# Fitting an antibody to a cyanobacterial response regulator

An arginine sits on a helix of this response regulator from Cyanophyceae, offering a binder both a positive charge and a long, greasy stem to lean against. Around it lie acidic side chains and hydrophobic patches. This run tried substitutions in an antibody Fv aimed at that surface, each trial building on the best design so far. The structures and binding outcomes are all in silico predictions from a model, not measurements.

Target sequence, possibly a single domain of the protein: MSQQVLLVEDDPNLCYILSLLLQQENTEFVAVTSARNAISHCQISRPDLIILDLELAGDEGFALLEWLDQHPPAKPIPVLIYTACDVEYQERLRLESHFTQVFTKGRISPMEFQERVHQLLAQAS

Starting antibody: VH: QVQLVQSGAEVKKPGASVKVSCKASGFTFTYYDMHWVRQAPGQRLEWMGWINPFTGSEIYDAKFQGRVTITRDTSASTAYMELSSLRSEDTAVYYCARQKGLSLSFDVWGQGTLVTVSS VL: DIVMTQSPDSLAVSLGERATINCKSSQSLFFSKLNKNYLAWYQQKPGQPPKLLIYWASTRESGVPDRFSGSGSGTDFTLTISSLQAEDVAVYYCKQAYKSFTFGGGTKVEIK

Antibody residues are labelled heavy or light and numbered sequentially along each chain, rather than by an antibody numbering scheme.

## Trial 1

Three heavy substitutions came first: T to S at position 30, D to Y at position 33 and L to F at position 102. Interaction with the target was predicted to be disfavoured, and the starting design stayed.

Heavy L102, in CDR-H3, had nestled against target L65, D69 and L95, with a backbone hydrogen bond to D69. Heavy D33 had rested on target S97, while heavy T30 only grazed target F99 and Q123. The variant could not be placed reliably. Two new aromatic rings may have crowded the interface, but that is an inference.

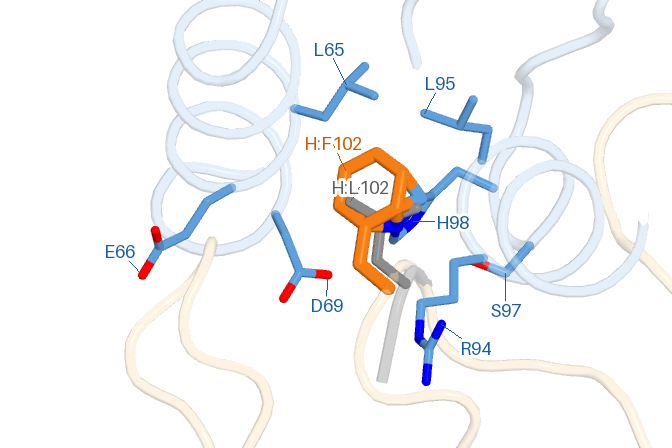
Heavy L to F at position 102 near target L65, D69 and L95, with the old side chain gray, the new one orange and target residues blue. These views use one predicted model apiece and draw its polar contacts as dashes; the text goes by what most predictions agree on, which may be fewer bonds.

## Trial 2

Y to R at heavy position 31 was paired with K to V at light position 33. Computed against the starting design, the outcome was negative for binding.

Heavy Y31, in CDR-H1, had lain across target K75, P76 and F99, its backbone bonded to target H98. Light K33 had touched target F62. No dependable pose emerged. Arginine would put a positive charge near the target's lysine, and valine has a short reach, so either could have hurt.

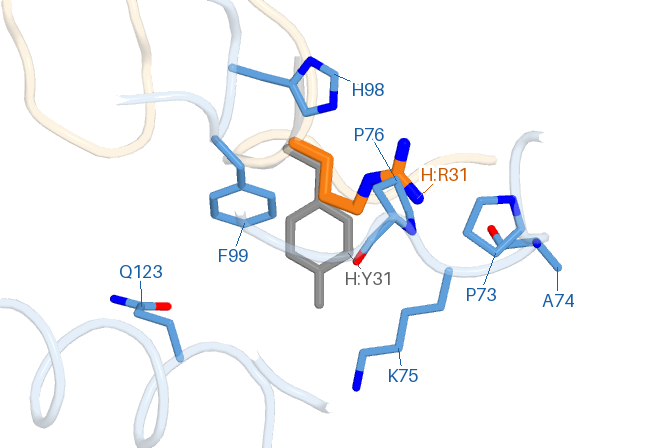
Heavy Y to R at position 31, laid onto the earlier design's pose, near target K75, P76 and F99.

## Trial 3

For S to R at heavy position 103 with W to H at light position 56, predicted binding was lower.

Both original residues had only brushed target D69. An arginine near that aspartate looks attractive on paper, yet the variant's placement was uncertain. Such faint contacts do not explain the loss.

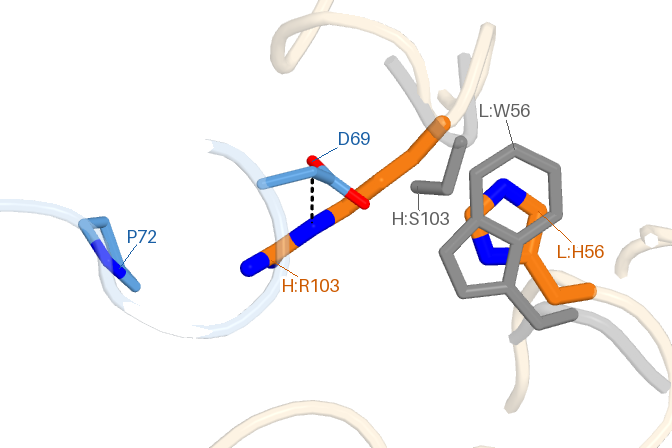
Heavy S to R at position 103 and light W to H at position 56, with target D69 and P72.

## Trial 4

This variant combined L to R at heavy position 102, L to Y at light position 34 and Y to G at light position 98. The modelled result was rough parity with the starting design, which was retained.

Heavy R102 kept contact with target L65, reached target R94, formed a salt bridge with target D69, and hydrogen-bonded to target T100 and the L95 backbone. Light Y34 traded the leucine's contact with target E66 for target E91 and R94, bonding to E91 and staying on F62. Light G98 kept the backbone bond to target R94 but lost the tyrosine's packing there. Elsewhere, light F101 met target L93 and heavy F54 left target Q123. Gains and losses may have cancelled.

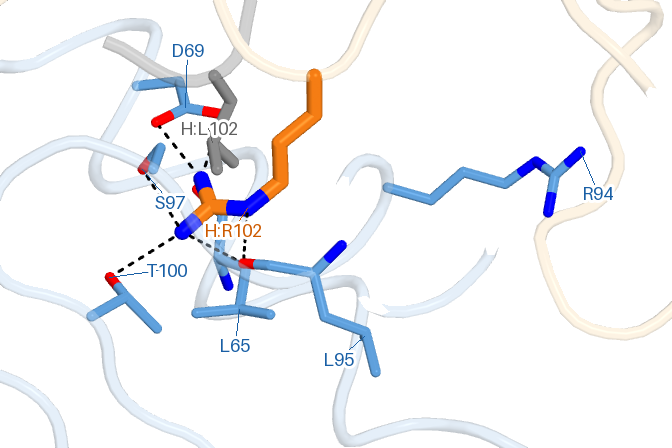
Heavy L to R at position 102 among target L65, D69, R94, L95 and T100.

## Trial 5

With Y to F at heavy position 31 and L to R at light position 34, interaction was predicted to be disfavoured.

The model found no convincing arrangement. The heavy substitution removed only a hydroxyl from the ring beside target P76. The light one put a charge where leucine had covered target F62 and E66. Arginine could suit the glutamate but might make a poorer cover for the phenyl ring; neither substitution was tested alone.

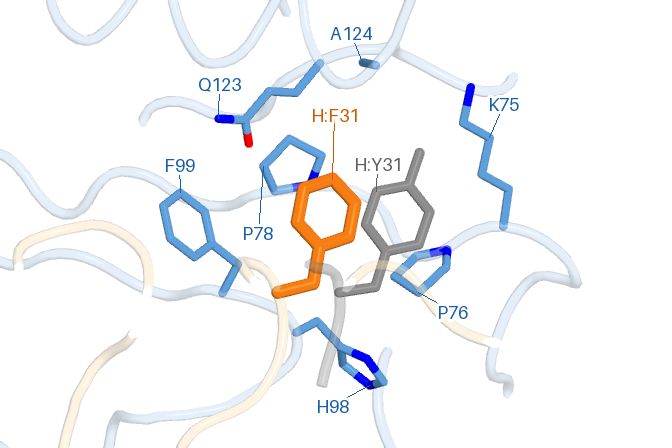
Heavy Y to F at position 31 beside target K75, P76 and F99.

## Trial 6

Y to L at heavy position 31 came with W to N at light position 56. The computed outcome was negative for binding.

Leucine lacks the flat face that heavy Y31 had presented to target P76 and F99. Light W56 hardly met target D69, though its bulk may have supported neighbouring loops. With the pose unresolved, both explanations remained guesses.

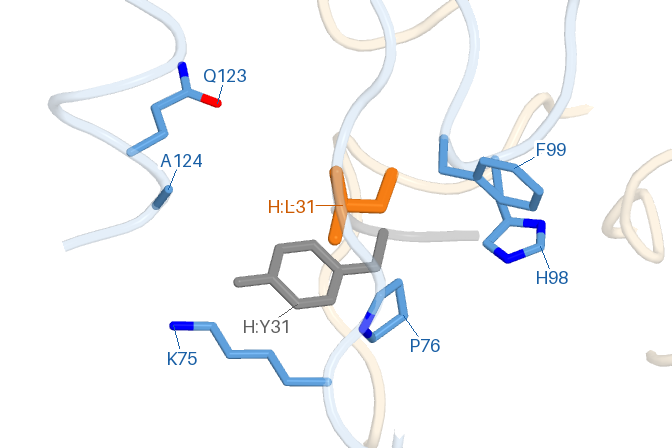
Heavy Y to L at position 31 beside target K75, P76 and F99.

## Trial 7

For G to A at heavy position 101 and L to G at light position 34, modelled binding was lower.

Heavy G101 had skimmed target D69, S97 and H98. Glycine permits tight approaches and unusual backbone angles, so even a methyl group can be costly. Meanwhile, light G34 had no side chain to offer target F62 or E66. The variant had no trustworthy pose to distinguish these possibilities.

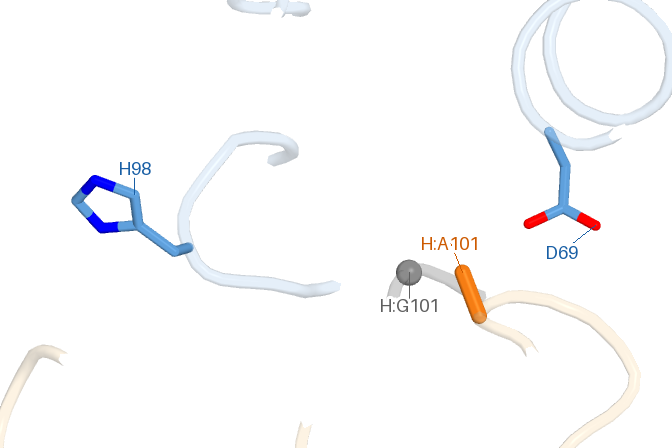
Heavy G to A at position 101 near target D69 and H98.

## Trial 8

The substitutions were L to Y at heavy position 102, L to E at heavy position 104 and Y to L at light position 98. The prediction was a loss relative to the starting design.

Again, the complex was poorly defined. As in trial 1, a ring replaced the leucine beside target L65 and D69. Heavy L104, which had lightly touched target L93 and R94, became charged, and light position 98 lost the ring that had leaned on target R94. Any attraction between the new glutamate and that arginine was apparently not enough.

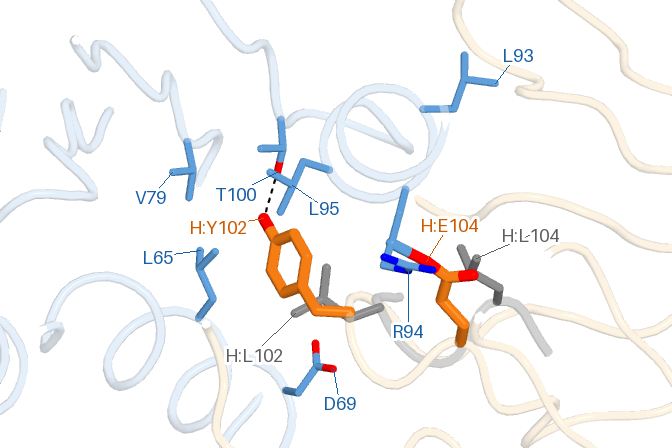
Heavy L to Y at position 102 and L to E at position 104, with target L65, D69, L93 and R94.

## Trial 9

With T to K at heavy position 30 and F to Y at light position 31, interaction was predicted to be strongly favoured. This became the best design so far.

Light Y31, in CDR-L1, preserved the phenylalanine's contacts with target F62, E91 and R94, and its hydroxyl added a hydrogen bond to E91. Heavy K30, like the threonine, only grazed target F99 and Q123. Light F101 also gained contact with target L93. The new bond was a tempting explanation, but the paired substitutions could not be credited separately.

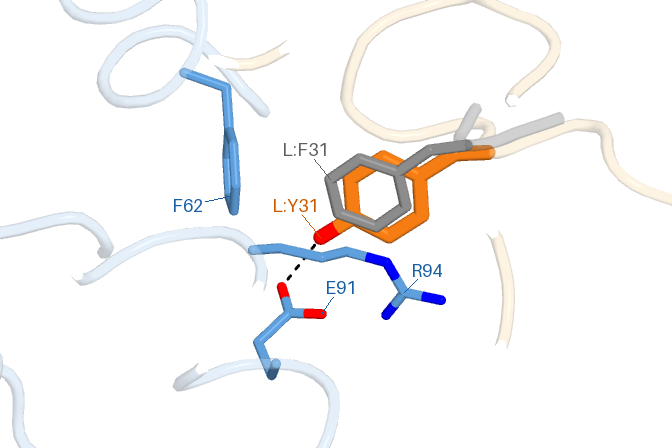
Light F to Y at position 31 among target F62, E91 and R94.

## Trial 10

F to L at heavy position 54 was combined with K to L at light position 33. Computed against the best design so far, the outcome was sharply negative for binding.

Heavy F54, in CDR-H2, had covered target F99, L120 and Q123, a largely hydrophobic patch suited to a broad ring. Light K33 by now had a salt bridge to target E91 as well as its contact with target F62. The leucines removed both ring and charge, plausibly explaining why no reliable pose remained.

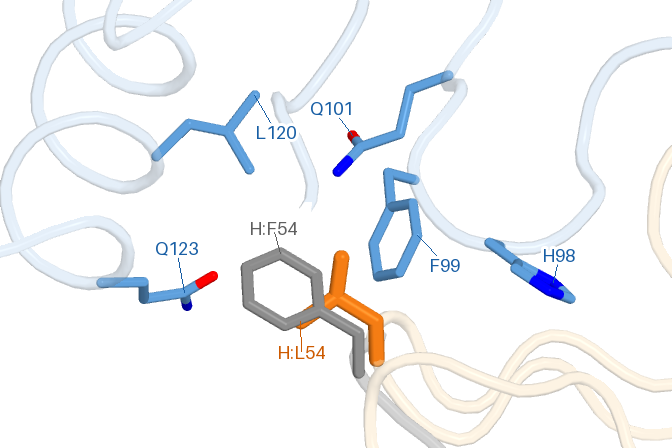
Heavy F to L at position 54 near target F99, L120 and Q123.

## Trial 11

For D to A at heavy position 33, S to K at heavy position 57 and S to G at light position 100, predicted binding was higher. All three were carried forward.

Heavy K57 formed a salt bridge with target E96, where serine had made no lasting contact. Heavy A33 touched target S97 more lightly than the aspartate had, and light G100 gave up a backbone bond to target Q90.

The neighbours shifted too. Heavy W50 moved from target L93 to S97, heavy N52 bonded to the target E96 backbone, and heavy Y32 met target P76. Heavy I59 left target Y89, and light F101 left target L93. Removing an acid and adding a base near the target's glutamate may together have improved the charge match.

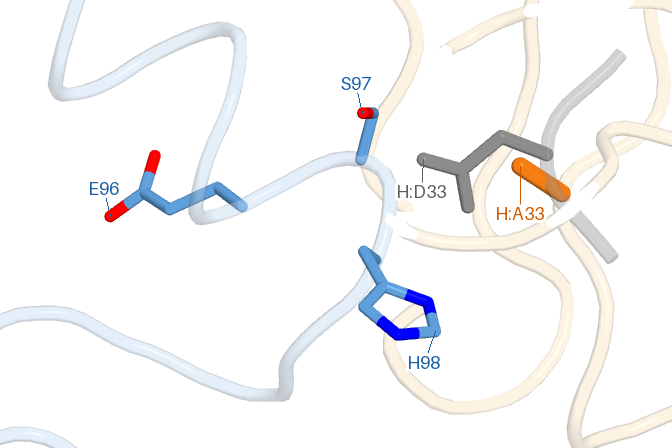
Heavy D to A at position 33 beside target E96, S97 and H98.

## Trial 12

Next came G to L at heavy position 101, K to R at light position 36 and G to T at light position 100. The modelled result was a large loss relative to the best design so far.

Light K36 had formed a salt bridge with target E66, and arginine would keep the charge but alter the geometry. Heavy G101 had lain close to target D69 and H98, and light G100 close to target Q90. Giving both glycines side chains may have strained the loops, although the variant's pose was too uncertain to tell.

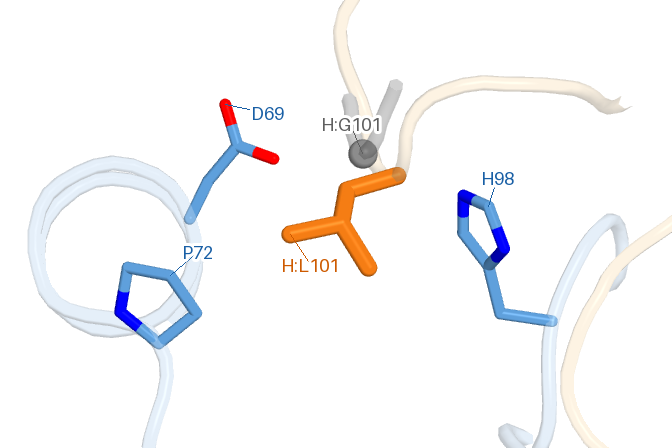
Heavy G to L at position 101 near target D69, P72 and H98.

## Trial 13

With K to P at heavy position 30 and W to M at heavy position 50, interaction was predicted to be disfavoured, so neither was kept.

Heavy K30 had by now acquired a hydrogen bond to the target Q123 backbone, whereas proline made no consistent contact. Heavy M50 still touched target S97, as tryptophan had, but the salt bridge from heavy K57 to target E96 disappeared. The large, rigid tryptophan may have helped organise that corner.

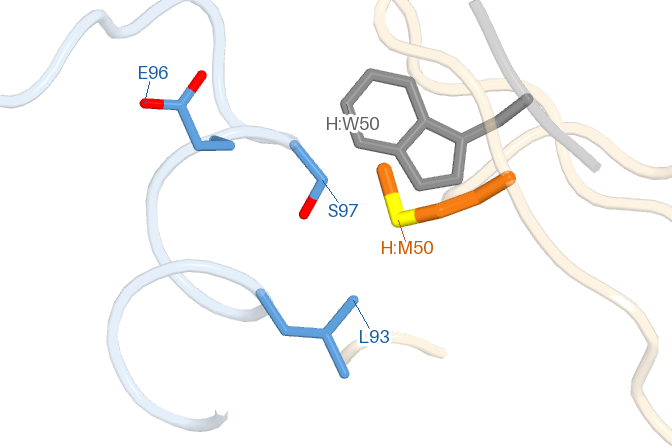
Heavy W to M at position 50 near target L93, E96 and S97.

## Trial 14

Y to H at heavy position 32 was paired with Y to F at light position 31, restoring the original residue there. The computed outcome was positive for binding, and this became the best design so far.

Heavy H32 lost the tyrosine's contact with target P76. Light F31 stayed against target F62 and E91 but lost the E91 hydrogen bond and the contact with target R94. In exchange, heavy W50 and K57 settled against target E96, and light K33 reached target D59. The benefit may have come from this resettling. Evidently the hydroxyl added in trial 9 was dispensable in this setting.

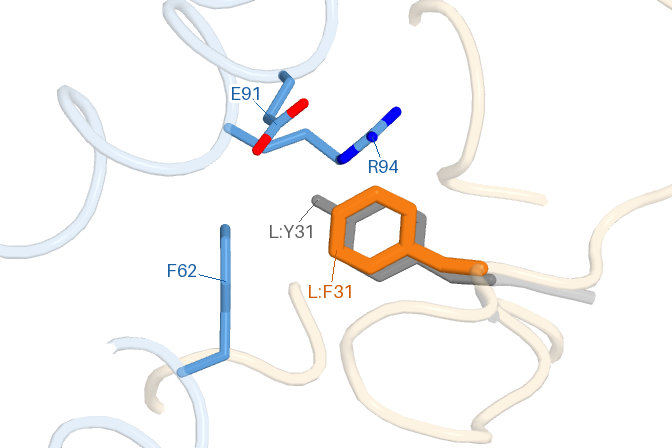
Light Y to F at position 31 among target F62, E91 and R94.

## Trial 15

For L to I at heavy position 102 and G to F at light position 100, predicted binding was lower, and both were dropped.

Heavy I102 kept target L65 and the backbone bond to target D69, but exchanged target D69 and H98 packing for F62, E66 and R94. Light F100 reached target Y89 and L93 and made a backbone bond to target Q90. Heavy Y31, W50 and N52 gained contacts with target F99, L93 and E96, respectively. However, heavy K30 lost its bond to target Q123, and heavy A33 and W50 left target S97. The new contacts seem to have come at the expense of a better fit.

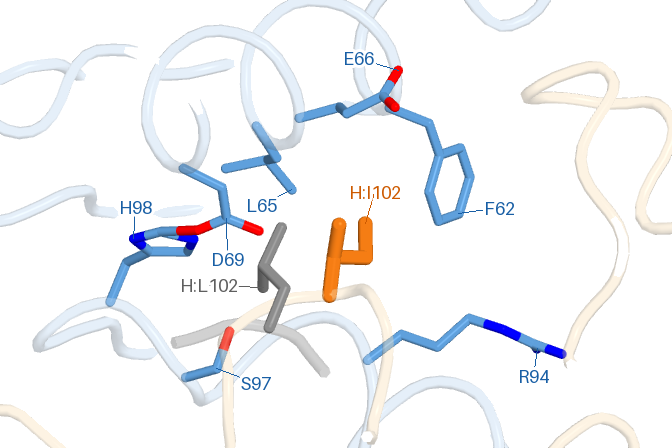
Heavy L to I at position 102 among target F62, L65, E66, D69 and R94.

## Trial 16

This trial combined Y to L at heavy position 31, G to N at heavy position 101 and S to V at light position 32. The prediction was a loss relative to the best design so far.

Heavy L31 still met target P76, and heavy N101 pressed on target D69, which glycine had only skimmed. Light position 32 had no persistent contact before or after. Light K33 gained packing with target E91, while light Y38 lost its hydrogen bond to target R94. That lost bond may have mattered, but the contacts did not identify which substitution was responsible.

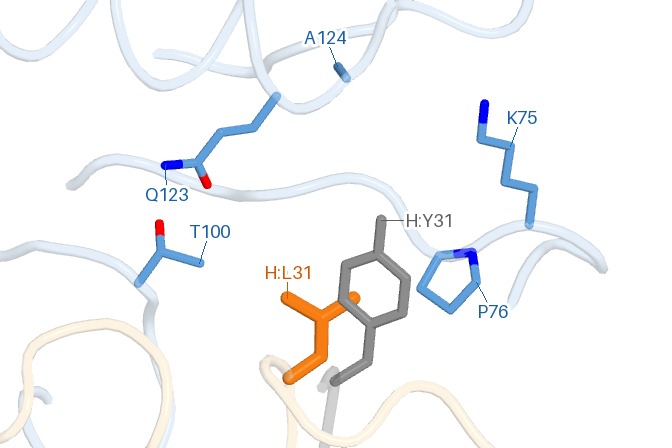
Heavy Y to L at position 31 beside target K75 and P76.

## The resulting design

The design from trial 14 was the best overall, with a confidently modelled interface and predicted binding far better than the start. It carried heavy K30, H32, A33 and K57, plus light G100.

Final sequence: VH: QVQLVQSGAEVKKPGASVKVSCKASGFTFKYHAMHWVRQAPGQRLEWMGWINPFTGKEIYDAKFQGRVTITRDTSASTAYMELSSLRSEDTAVYYCARQKGLSLSFDVWGQGTLVTVSS VL: DIVMTQSPDSLAVSLGERATINCKSSQSLFFSKLNKNYLAWYQQKPGQPPKLLIYWASTRESGVPDRFSGSGSGTDFTLTISSLQAEDVAVYYCKQAYKGFTFGGGTKVEIK

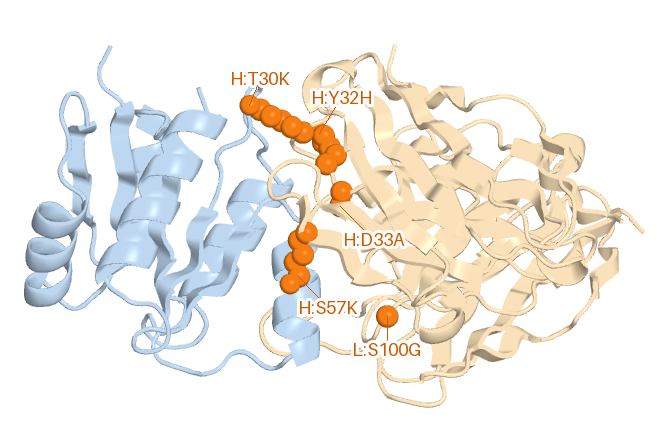
The whole final complex, with the target pale blue, the binder pale orange and side chains that differ from the start as orange spheres.

## What this target wants

The predictions favoured aromatic and hydrophobic cover: light Y38 and Y98 with heavy L104 on target R94, light F31 and L34 on target F62, and heavy F54 on target P78, L120 and Q123. Heavy Y31 covered target P76, while heavy L102 fitted against target L65, D69 and H98.

They also favoured lysines facing the target's glutamates: heavy K57 for E96, light K33 for E91 and light K36 for E66. Heavy W50 and a small heavy A33 sat against target S97, and heavy K30 bonded to the target Q123 backbone.

The predictions argued against rings at heavy position 102, replacing heavy Y31, F54 or G101, and bulk at light position 100. Since every trial combined substitutions, these are leads rather than rules for single residues. Extra contacts alone did not reliably improve predicted binding, so judge each substitution by what happens across the whole interface.